# Mutations in a minibinder against a bacterial DUF3303 protein

The target was a bacterial DUF3303 domain-containing protein.

Target sequence: MPHYHITFTHSLENCMGVPNPDKEAMELWKQIEPNASDNNVKIEFFKMNPTEHKIFMLLEAEDYLDIEKTIGQCKKTGVFSITPVIDWSVGSKLNEE

Starting binder sequence: SIPKVIRKFFSDELIEEYMKYAYILGPNFDFLDNESKSFFLAFGGDLEKGVKSFLRGAIYIAEQNGMSKEFINRLKDLLENKAKDVVKFLESN

Backbone model:
Amino acid sequence: MPHYHITFTHSLENCMGVPNPDKEAMELWKQIEPNASDNNVKIEFFKMNPTEHKIFMLLEAEDYLDIEKTIGQCKKTGVFSITPVIDWSVGSKLNEE
Amino acid sequence: SIPKVIRKFFSDELIEEYMKYAYILGPNFDFLDNESKSFFLAFGGDLEKGVKSFLRGAIYIAEQNGMSKEFINRLKDLLENKAKDVVKFLESN
Repeated sequence: MPHYHITFTHSLENCMGVPNPDKEAMELWKQIEPNASDNNVKIEFFKMNPTEHKIFMLLEAEDYLDIEKTIGQCKKTGVFSITPVIDWSVGSKLNEE
Repeated sequence: SIPKVIRKFFSDELIEEYMKYAYILGPNFDFLDNESKSFFLAFGGDLEKGVKSFLRGAIYIAEQNGMSKEFINRLKDLLENKAKDVVKFLESN
């Protein structure tokens, strides 16, 4: 079953230029866990660094569509990078015969 | 920049529409451009399964954001009829 590493950084504009931007973003991000449950997505980790304004997730899902449904409207709150990942033990053998 | 799959399989008019939504669609297509071997392994050696999975995700995003019928129908055509052509393109590029 595929794994997806996700990084997120919110823009300084969302922090500084809009009244209560963190409140609206926070409500969207609170939906990640229920959305994952509703879409059969396993959350391996869900961590934040509030000083650097970064969020890191590792998700497992059969269909990428379920990853998008889990993220939902959170893409409006900043910049996402979504990367399918594999175990080191598998990837380190990619070019072996 | 414009992902290779978008540049190859979409008309100039639809590429212009893609650029307006690149902030939300880019992750779906940028990965296909840059990580075809890793993408292949992530789907157990079934690149067609992976391409279809990402196209289903792109259709969902396009529908949620009210993109044109032409754009959505092109994605659906790729999913239903051209997934193998996308795979061949990715394998050669």

Structures and outcomes alike were computed rather than measured, with each effect judged by comparing modelled interfaces.

Mutant 1. F54→V, in helix 4 of the binder, was predicted to be harmful. In the starting design, which served as the parent sequence, the phenylalanine lay against target Y4 and Y64. With valine, no reliable complex emerged. The shorter side chain probably could not reach both tyrosines, a loss that this parent seemed unable to absorb.

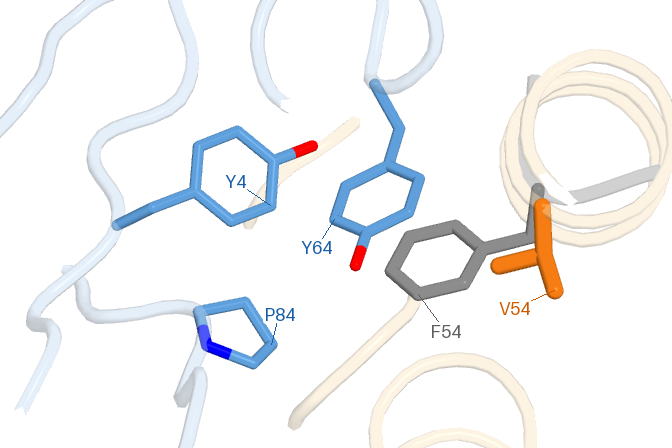
F54→V beside target Y4, Y64 and P84, with the old side chain gray, the new one orange and target residues blue. These views use one predicted model apiece and draw its polar contacts as dashes; the text goes by what most predictions agree on, which may be fewer bonds.

Mutant 2. The loop mutation E35→K was predicted to be harmless, with no gain either. Neither glutamate nor lysine kept up a contact with the target, which may be why reversing the charge made no difference here. The parent sequence stayed as it was.

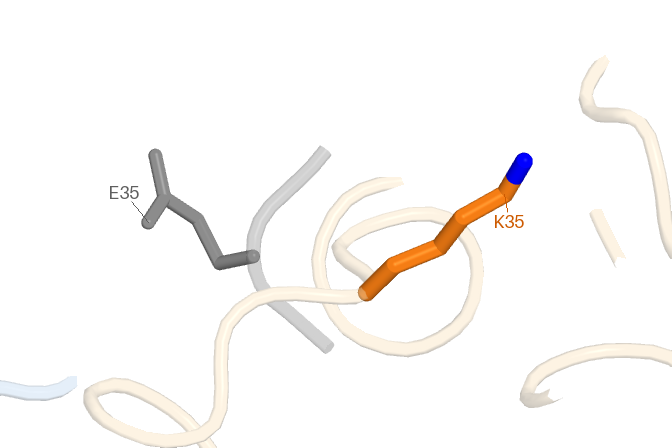
E35→K, with the old binder laid onto the new pose and no target residue near enough to draw.

Mutant 3. Together, N28→F, A42→W and R56→K were predicted to be very harmful. Binder N28 had rested on target Y64, A42 had grazed target P2, P84 and I86, and R56 had formed a salt bridge with target D63. The mutant could not be placed with confidence. Either new ring might have crowded the interface, and lysine offers fewer hydrogen bonds than arginine, but these effects could not be separated.

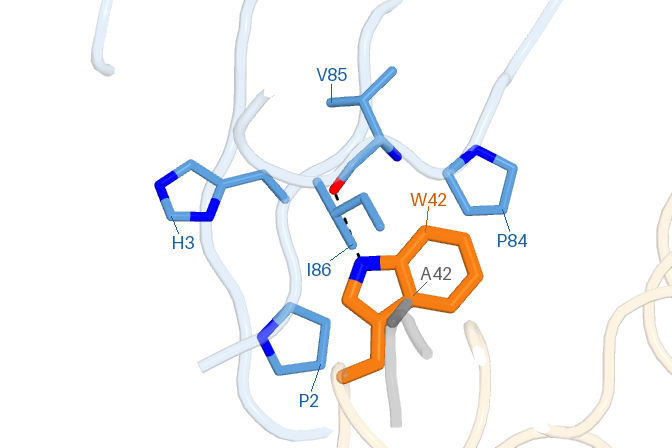
A42→W among target P2, H3, P84, V85 and I86.

Mutant 4. F31→Y, K49→D and S53→Y made a combination predicted to be severely harmful, with no dependable binding geometry. In the parent, F31 met target T83 and P84, while K49 had no lasting partner. Binder S53 formed hydrogen bonds to target D63 and the backbone of Y64. A tyrosine may have been too bulky so near the target's main chain, although the other mutations could have contributed.

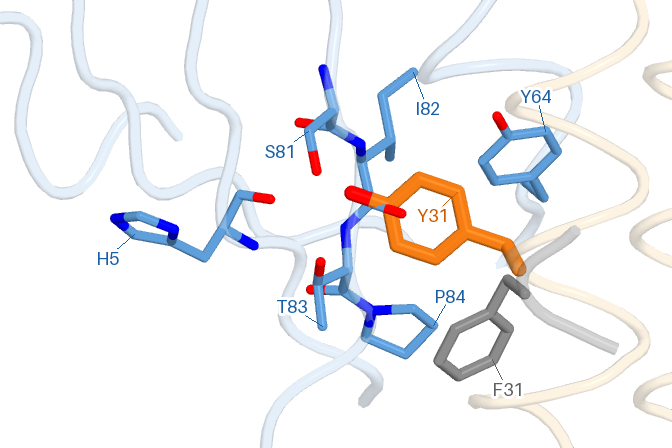
F31→Y near target Y64, I82, T83 and P84, with the mutant laid onto the earlier pose.

Mutant 5. F39→Q, L41→F and F43→A, all in helix 3, were predicted to be harmful. Binder F39 had brushed target P84, L41 had leaned on target I86 and L94, and F43 had covered target P2. The mutant's position on the target was uncertain. Removing two rings and enlarging the leucine plausibly spoiled the fit to this nonpolar patch.

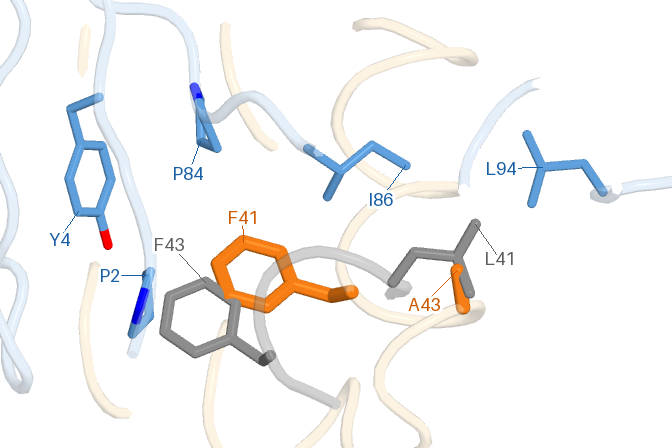
L41→F and F43→A near target P2, P84, I86 and L94, with the mutant laid onto the earlier pose.

Mutant 6. On its own, S53→D was predicted to be harmful. The serine had hydrogen-bonded to target D63 and the Y64 backbone, whereas aspartate gave no convincing complex. Charge repulsion was a likely cause, since the new carboxylate would have sat beside the target's acidic E62 and D63.

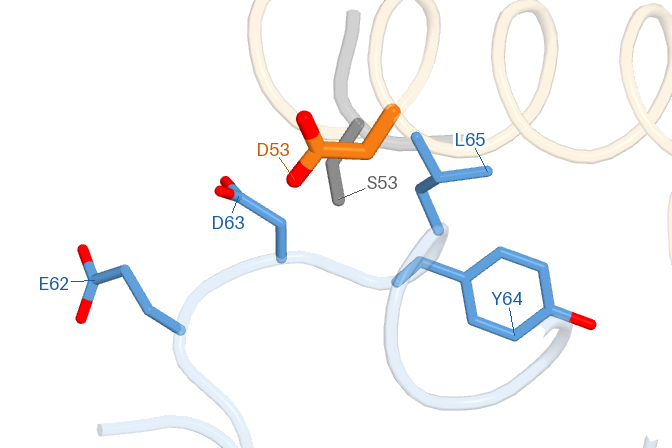
S53→D beside target E62, D63, Y64 and L65.

Mutant 7. In helix 2, I24→L, N28→I and F31→I were jointly predicted to be very helpful. L24 preserved both the packing against target K75 and the backbone hydrogen bond to it. I28 presented a hydrocarbon to target Y64 in place of a polar amide, and I31 lay against target I82 and P84, where phenylalanine had met T83 and P84. A better hydrophobic match probably lay behind the gain, though no single mutation could be credited. All three passed into the new parent sequence.

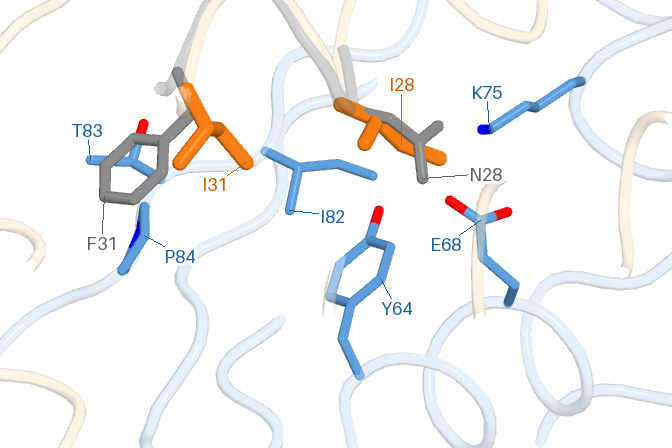
F31→I and N28→I with target Y64, E68, K75, I82, T83 and P84.

Mutant 8. Y60→Q, in helix 4, was predicted to be highly harmful. The tyrosine had stretched across L65, E68 and K69 on a target helix, and without it the binder found no reliable placement. An aromatic ring can cover both a leucine and the carbon stems of charged residues, a broad contact that flexible, polar glutamine presumably could not reproduce.

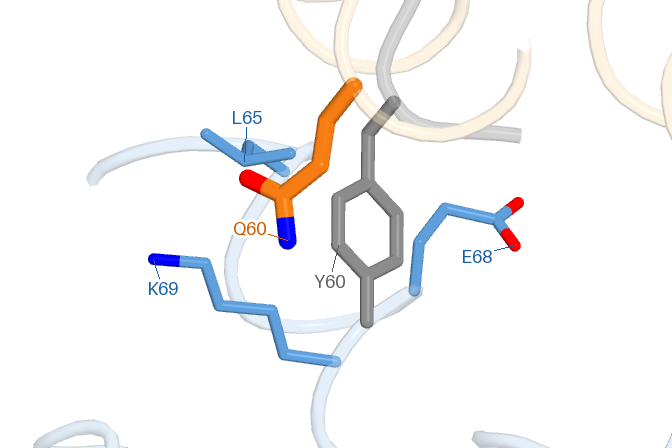
Y60→Q facing target L65, E68 and K69.

Mutant 9. E35→K, now made alongside the altered helix 2, was predicted to be helpful. Glutamate had still lacked a steady partner, but lysine formed hydrogen bonds to target S81, T83 and the backbone of I82, and rested against T83. Binder P27 also gained contact with target F80, and binder I28 with target E68. The helix 2 mutations may have brought the loop within reach of this target strand, which would explain the contrast with mutant 2. K35 joined the parent sequence.

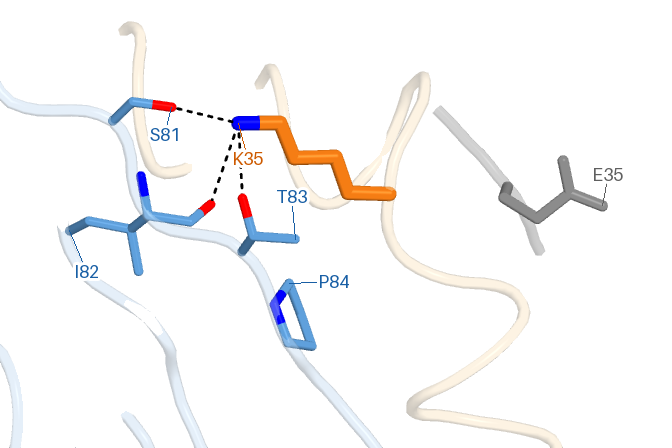
E35→K beside target S81, I82, T83 and P84, with the old binder laid onto the new pose.

Mutant 10. The set L24→D, I31→M and G57→R was predicted to be very harmful, and no trustworthy complex resulted. Binder L24 had engaged target K75, and I31 had nestled among target Y64, I82 and P84. Binder G57 had only skimmed target Y64, L65 and E68. Arginine may have found no room there, although disturbed packing along helix 2 could also have been responsible.

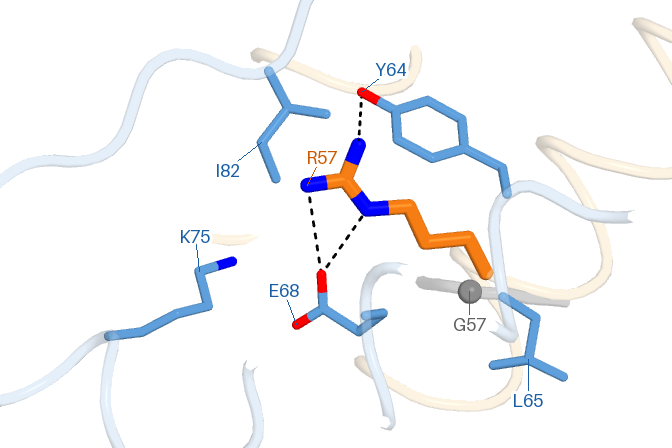
G57→R with target Y64, L65, E68, K75 and I82.

Mutant 11. R56→W was predicted to be strongly harmful. Tryptophan still lay against target D63 and L65, but the arginine's salt bridge to D63 was gone. Farther away, binder F39 and F43 lost their contacts with target P84 and P2, respectively. Nonpolar bulk appeared to be a poor substitute for the charge pair, and it may have shifted the binder enough to loosen helix 3.

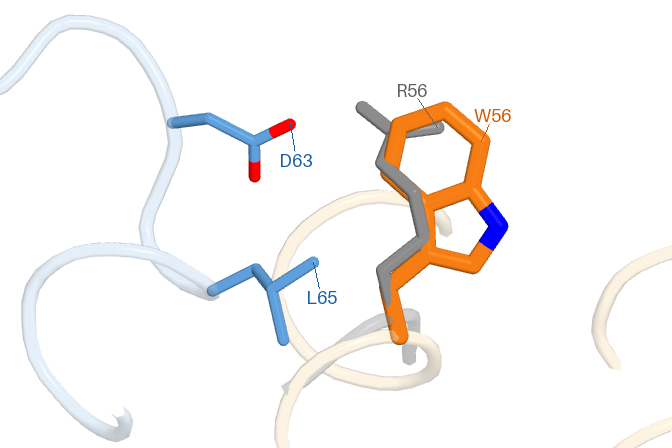
R56→W next to target D63 and L65.

Mutant 12. S53→M was predicted to be harmless but no improvement, and it was not retained. Methionine exchanged the serine's hydrogen bonds for packing against target D63 and Y64. A salt bridge that the parent by then made between binder K49 and target E62 also disappeared. The flexible, uncharged side chain perhaps fitted well enough to offset these losses.

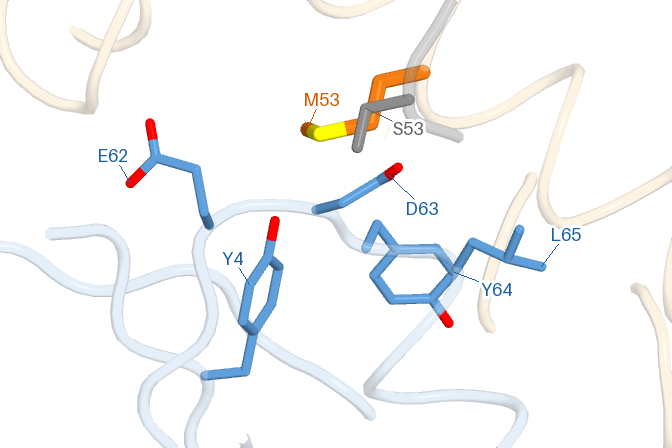
S53→M with target Y4, E62, D63, Y64 and L65.

Mutant 13. Shortening a helix 4 side chain by I61→V was predicted to be helpful. Both residues sat against target E68, so the contacts did not explain the gain. Valine keeps the branched, nonpolar character of isoleucine with one carbon fewer, and may simply have fitted more comfortably. V61 was carried into the parent sequence.

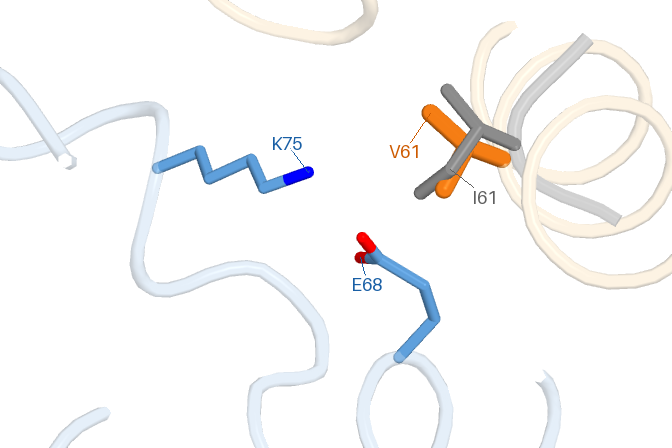
I61→V near target E68 and K75.

Mutant 14. When combined, I28→H, S53→M and G57→W were predicted to be severely harmful, leaving the binding geometry unresolved. Methionine had been tolerated at position 53 in the previous parent, so suspicion fell on the other two. Histidine put a polar ring where binder I28 had met target Y64 and E68, and tryptophan demanded space where glycine had already grazed target Y64, L65 and E68.

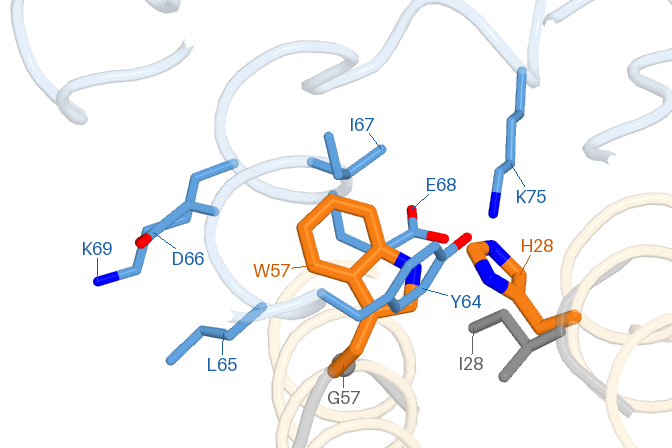
I28→H and G57→W near target Y64, L65, E68 and K75, with the mutant laid onto the earlier pose.

Mutant 15. I28→W, F54→E and R56→Y were predicted to be very harmful as a group, and the mutant had no credible placement. The mutations enlarged the residue facing target Y64 and E68, put a charge against target Y4 and Y64, and removed the positive partner of target D63. The last echoed mutant 11, but any of the three might have contributed.

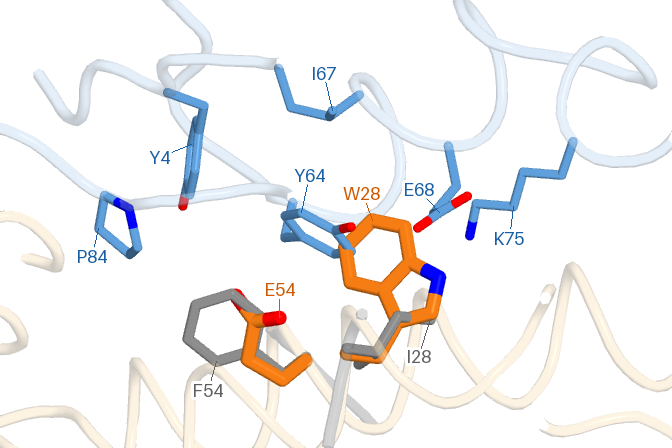
I28→W and F54→E near target Y4, Y64, E68 and P84, with the mutant laid onto the earlier pose.

Mutant 16. F54→V, repeated in the current parent sequence, was predicted to be harmless, leaving the design about level. Phenylalanine had contacted target Y4 and Y64, whereas valine only brushed Y64. The mutations acquired since mutant 1 presumably supported the interface well enough to make the ring dispensable. The parent kept F54.

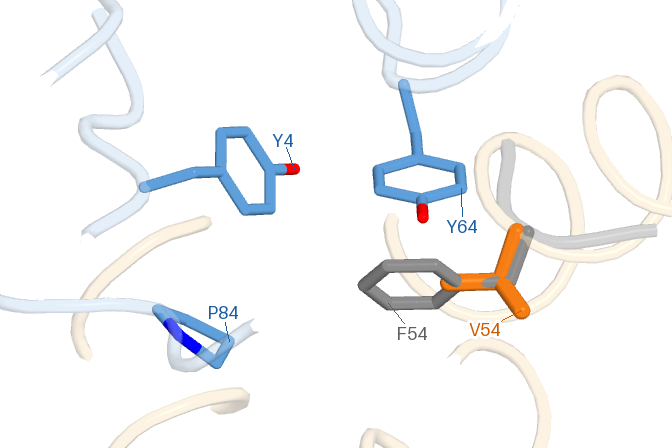
F54→V with target Y4, Y64 and P84.

Mutant 17. A mutant carrying S38→N, F39→E and N65→M was predicted to be harmful to binding. Binder position 38 had no steady partner before or after, and glutamate at 39 gave up a light contact with target P84. In helix 4, N65 had only skimmed target Q73 and K76, while methionine settled against K76. Binder Q64 gained a hydrogen bond to target Q73, but binder Y23 lost contact with target K75. The new interactions apparently did not repay the losses, though no one mutation could be blamed.

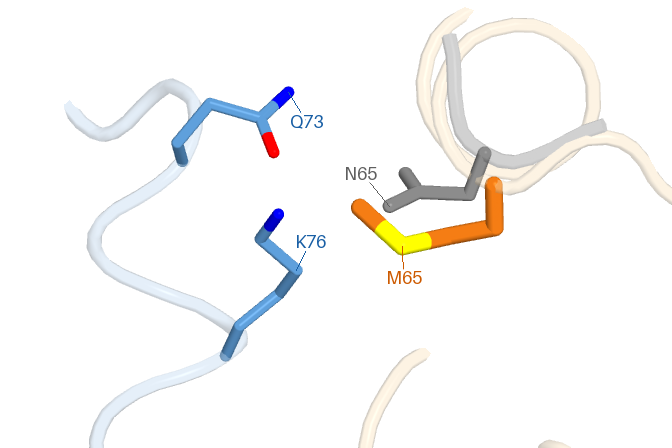
N65→M beside target Q73 and K76.

Mutant 18. S53→F was predicted to be harmful. In place of the serine's hydrogen bonds, phenylalanine made only glancing contact with target E62, D63 and Y64, and the salt bridge from binder K49 to target E62 was lost. Methionine had given up the same bonds without harm, so the likely difference was that the rigid ring could not pack closely enough to compensate.

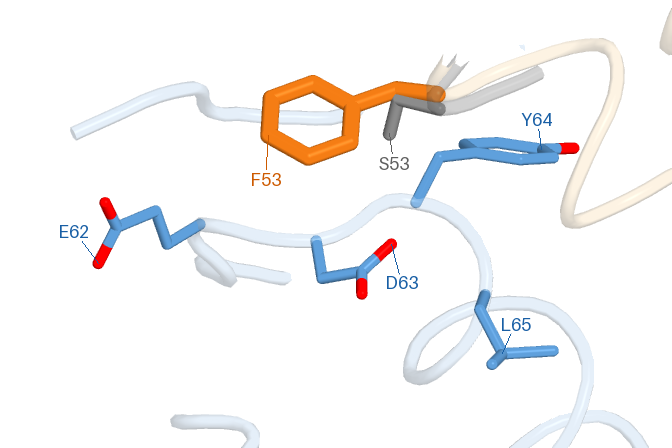
S53→F near target E62, D63, Y64 and L65.

Mutant 19. Adding a side chain by G57→V was predicted to be highly harmful. Glycine had made only faint contact with target Y64, L65 and E68, yet the valine mutant yielded no reliable complex. The absence of a side chain probably let helix 4 approach the target helix closely, a reading consistent with the mutants that carried arginine or tryptophan here.

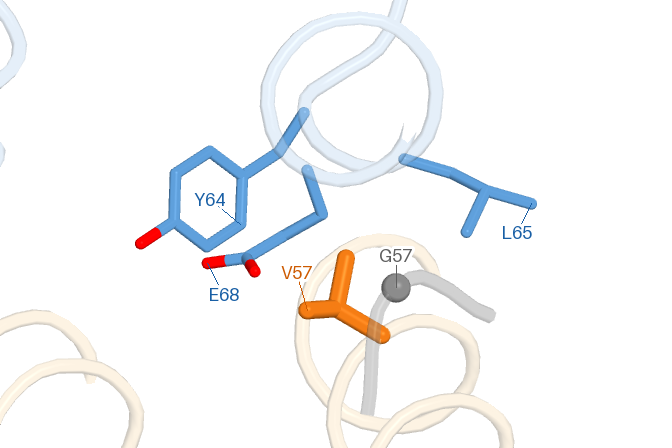
G57→V facing target Y64, L65 and E68.

The best design overall was mutant 13, which carried I24→L, N28→I, F31→I, E35→K and I61→V. Its interface was modelled with confidence and was predicted to be far better than that of the starting design.

Final binder sequence: SIPKVIRKFFSDELIEEYMKYAYLLGPIFDILDNKSKSFFLAFGGDLEKGVKSFLRGAIYVAEQNGMSKEFINRLKDLLENKAKDVVKFLESN

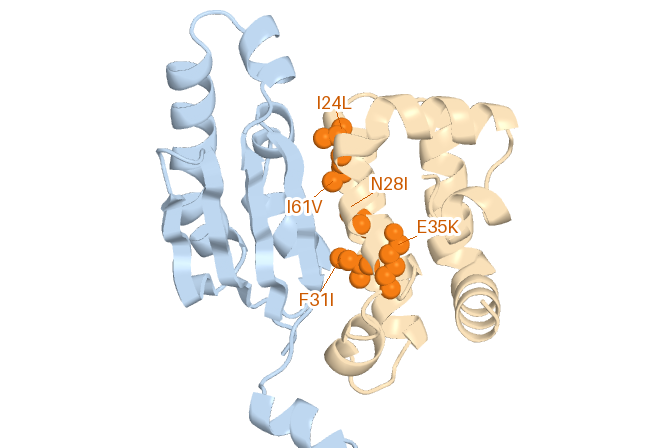
The whole final complex, with the target pale blue, the binder pale orange and side chains that differ from the start as orange spheres.

Against this target, the predictions favored an interface carried by binder helices 2 and 4. Helix 2 did best with aliphatic side chains, introduced as a set: L24 on target K75, I28 on target Y64 and E68, and I31 on target Y64, I82 and P84. Binder Y23 and P27 extended this surface over target K75, F80 and I82, while L41 and F43 of helix 3 added nonpolar contacts with target L94 and P2. Lysine was favored at loop position 35 once helix 2 had changed, although its hydrogen bonds were not among the final model's steady contacts.

Along helix 4, the predictions favored arginine at 56 opposite target D63, glycine at 57, tyrosine at 60 across target L65, E68 and K69, and valine over isoleucine at 61. Binder K49 paired with target E62, and position 53 accepted either a hydrogen-bonding serine or a pliable methionine. Phenylalanine at 54, against target Y4 and Y64, mattered in the starting design but could give way to valine in the improved one. The predictions disfavored an acidic or aromatic residue at binder position 53, a ring in place of the charge at 56, added bulk at 57 and loss of the ring at 60.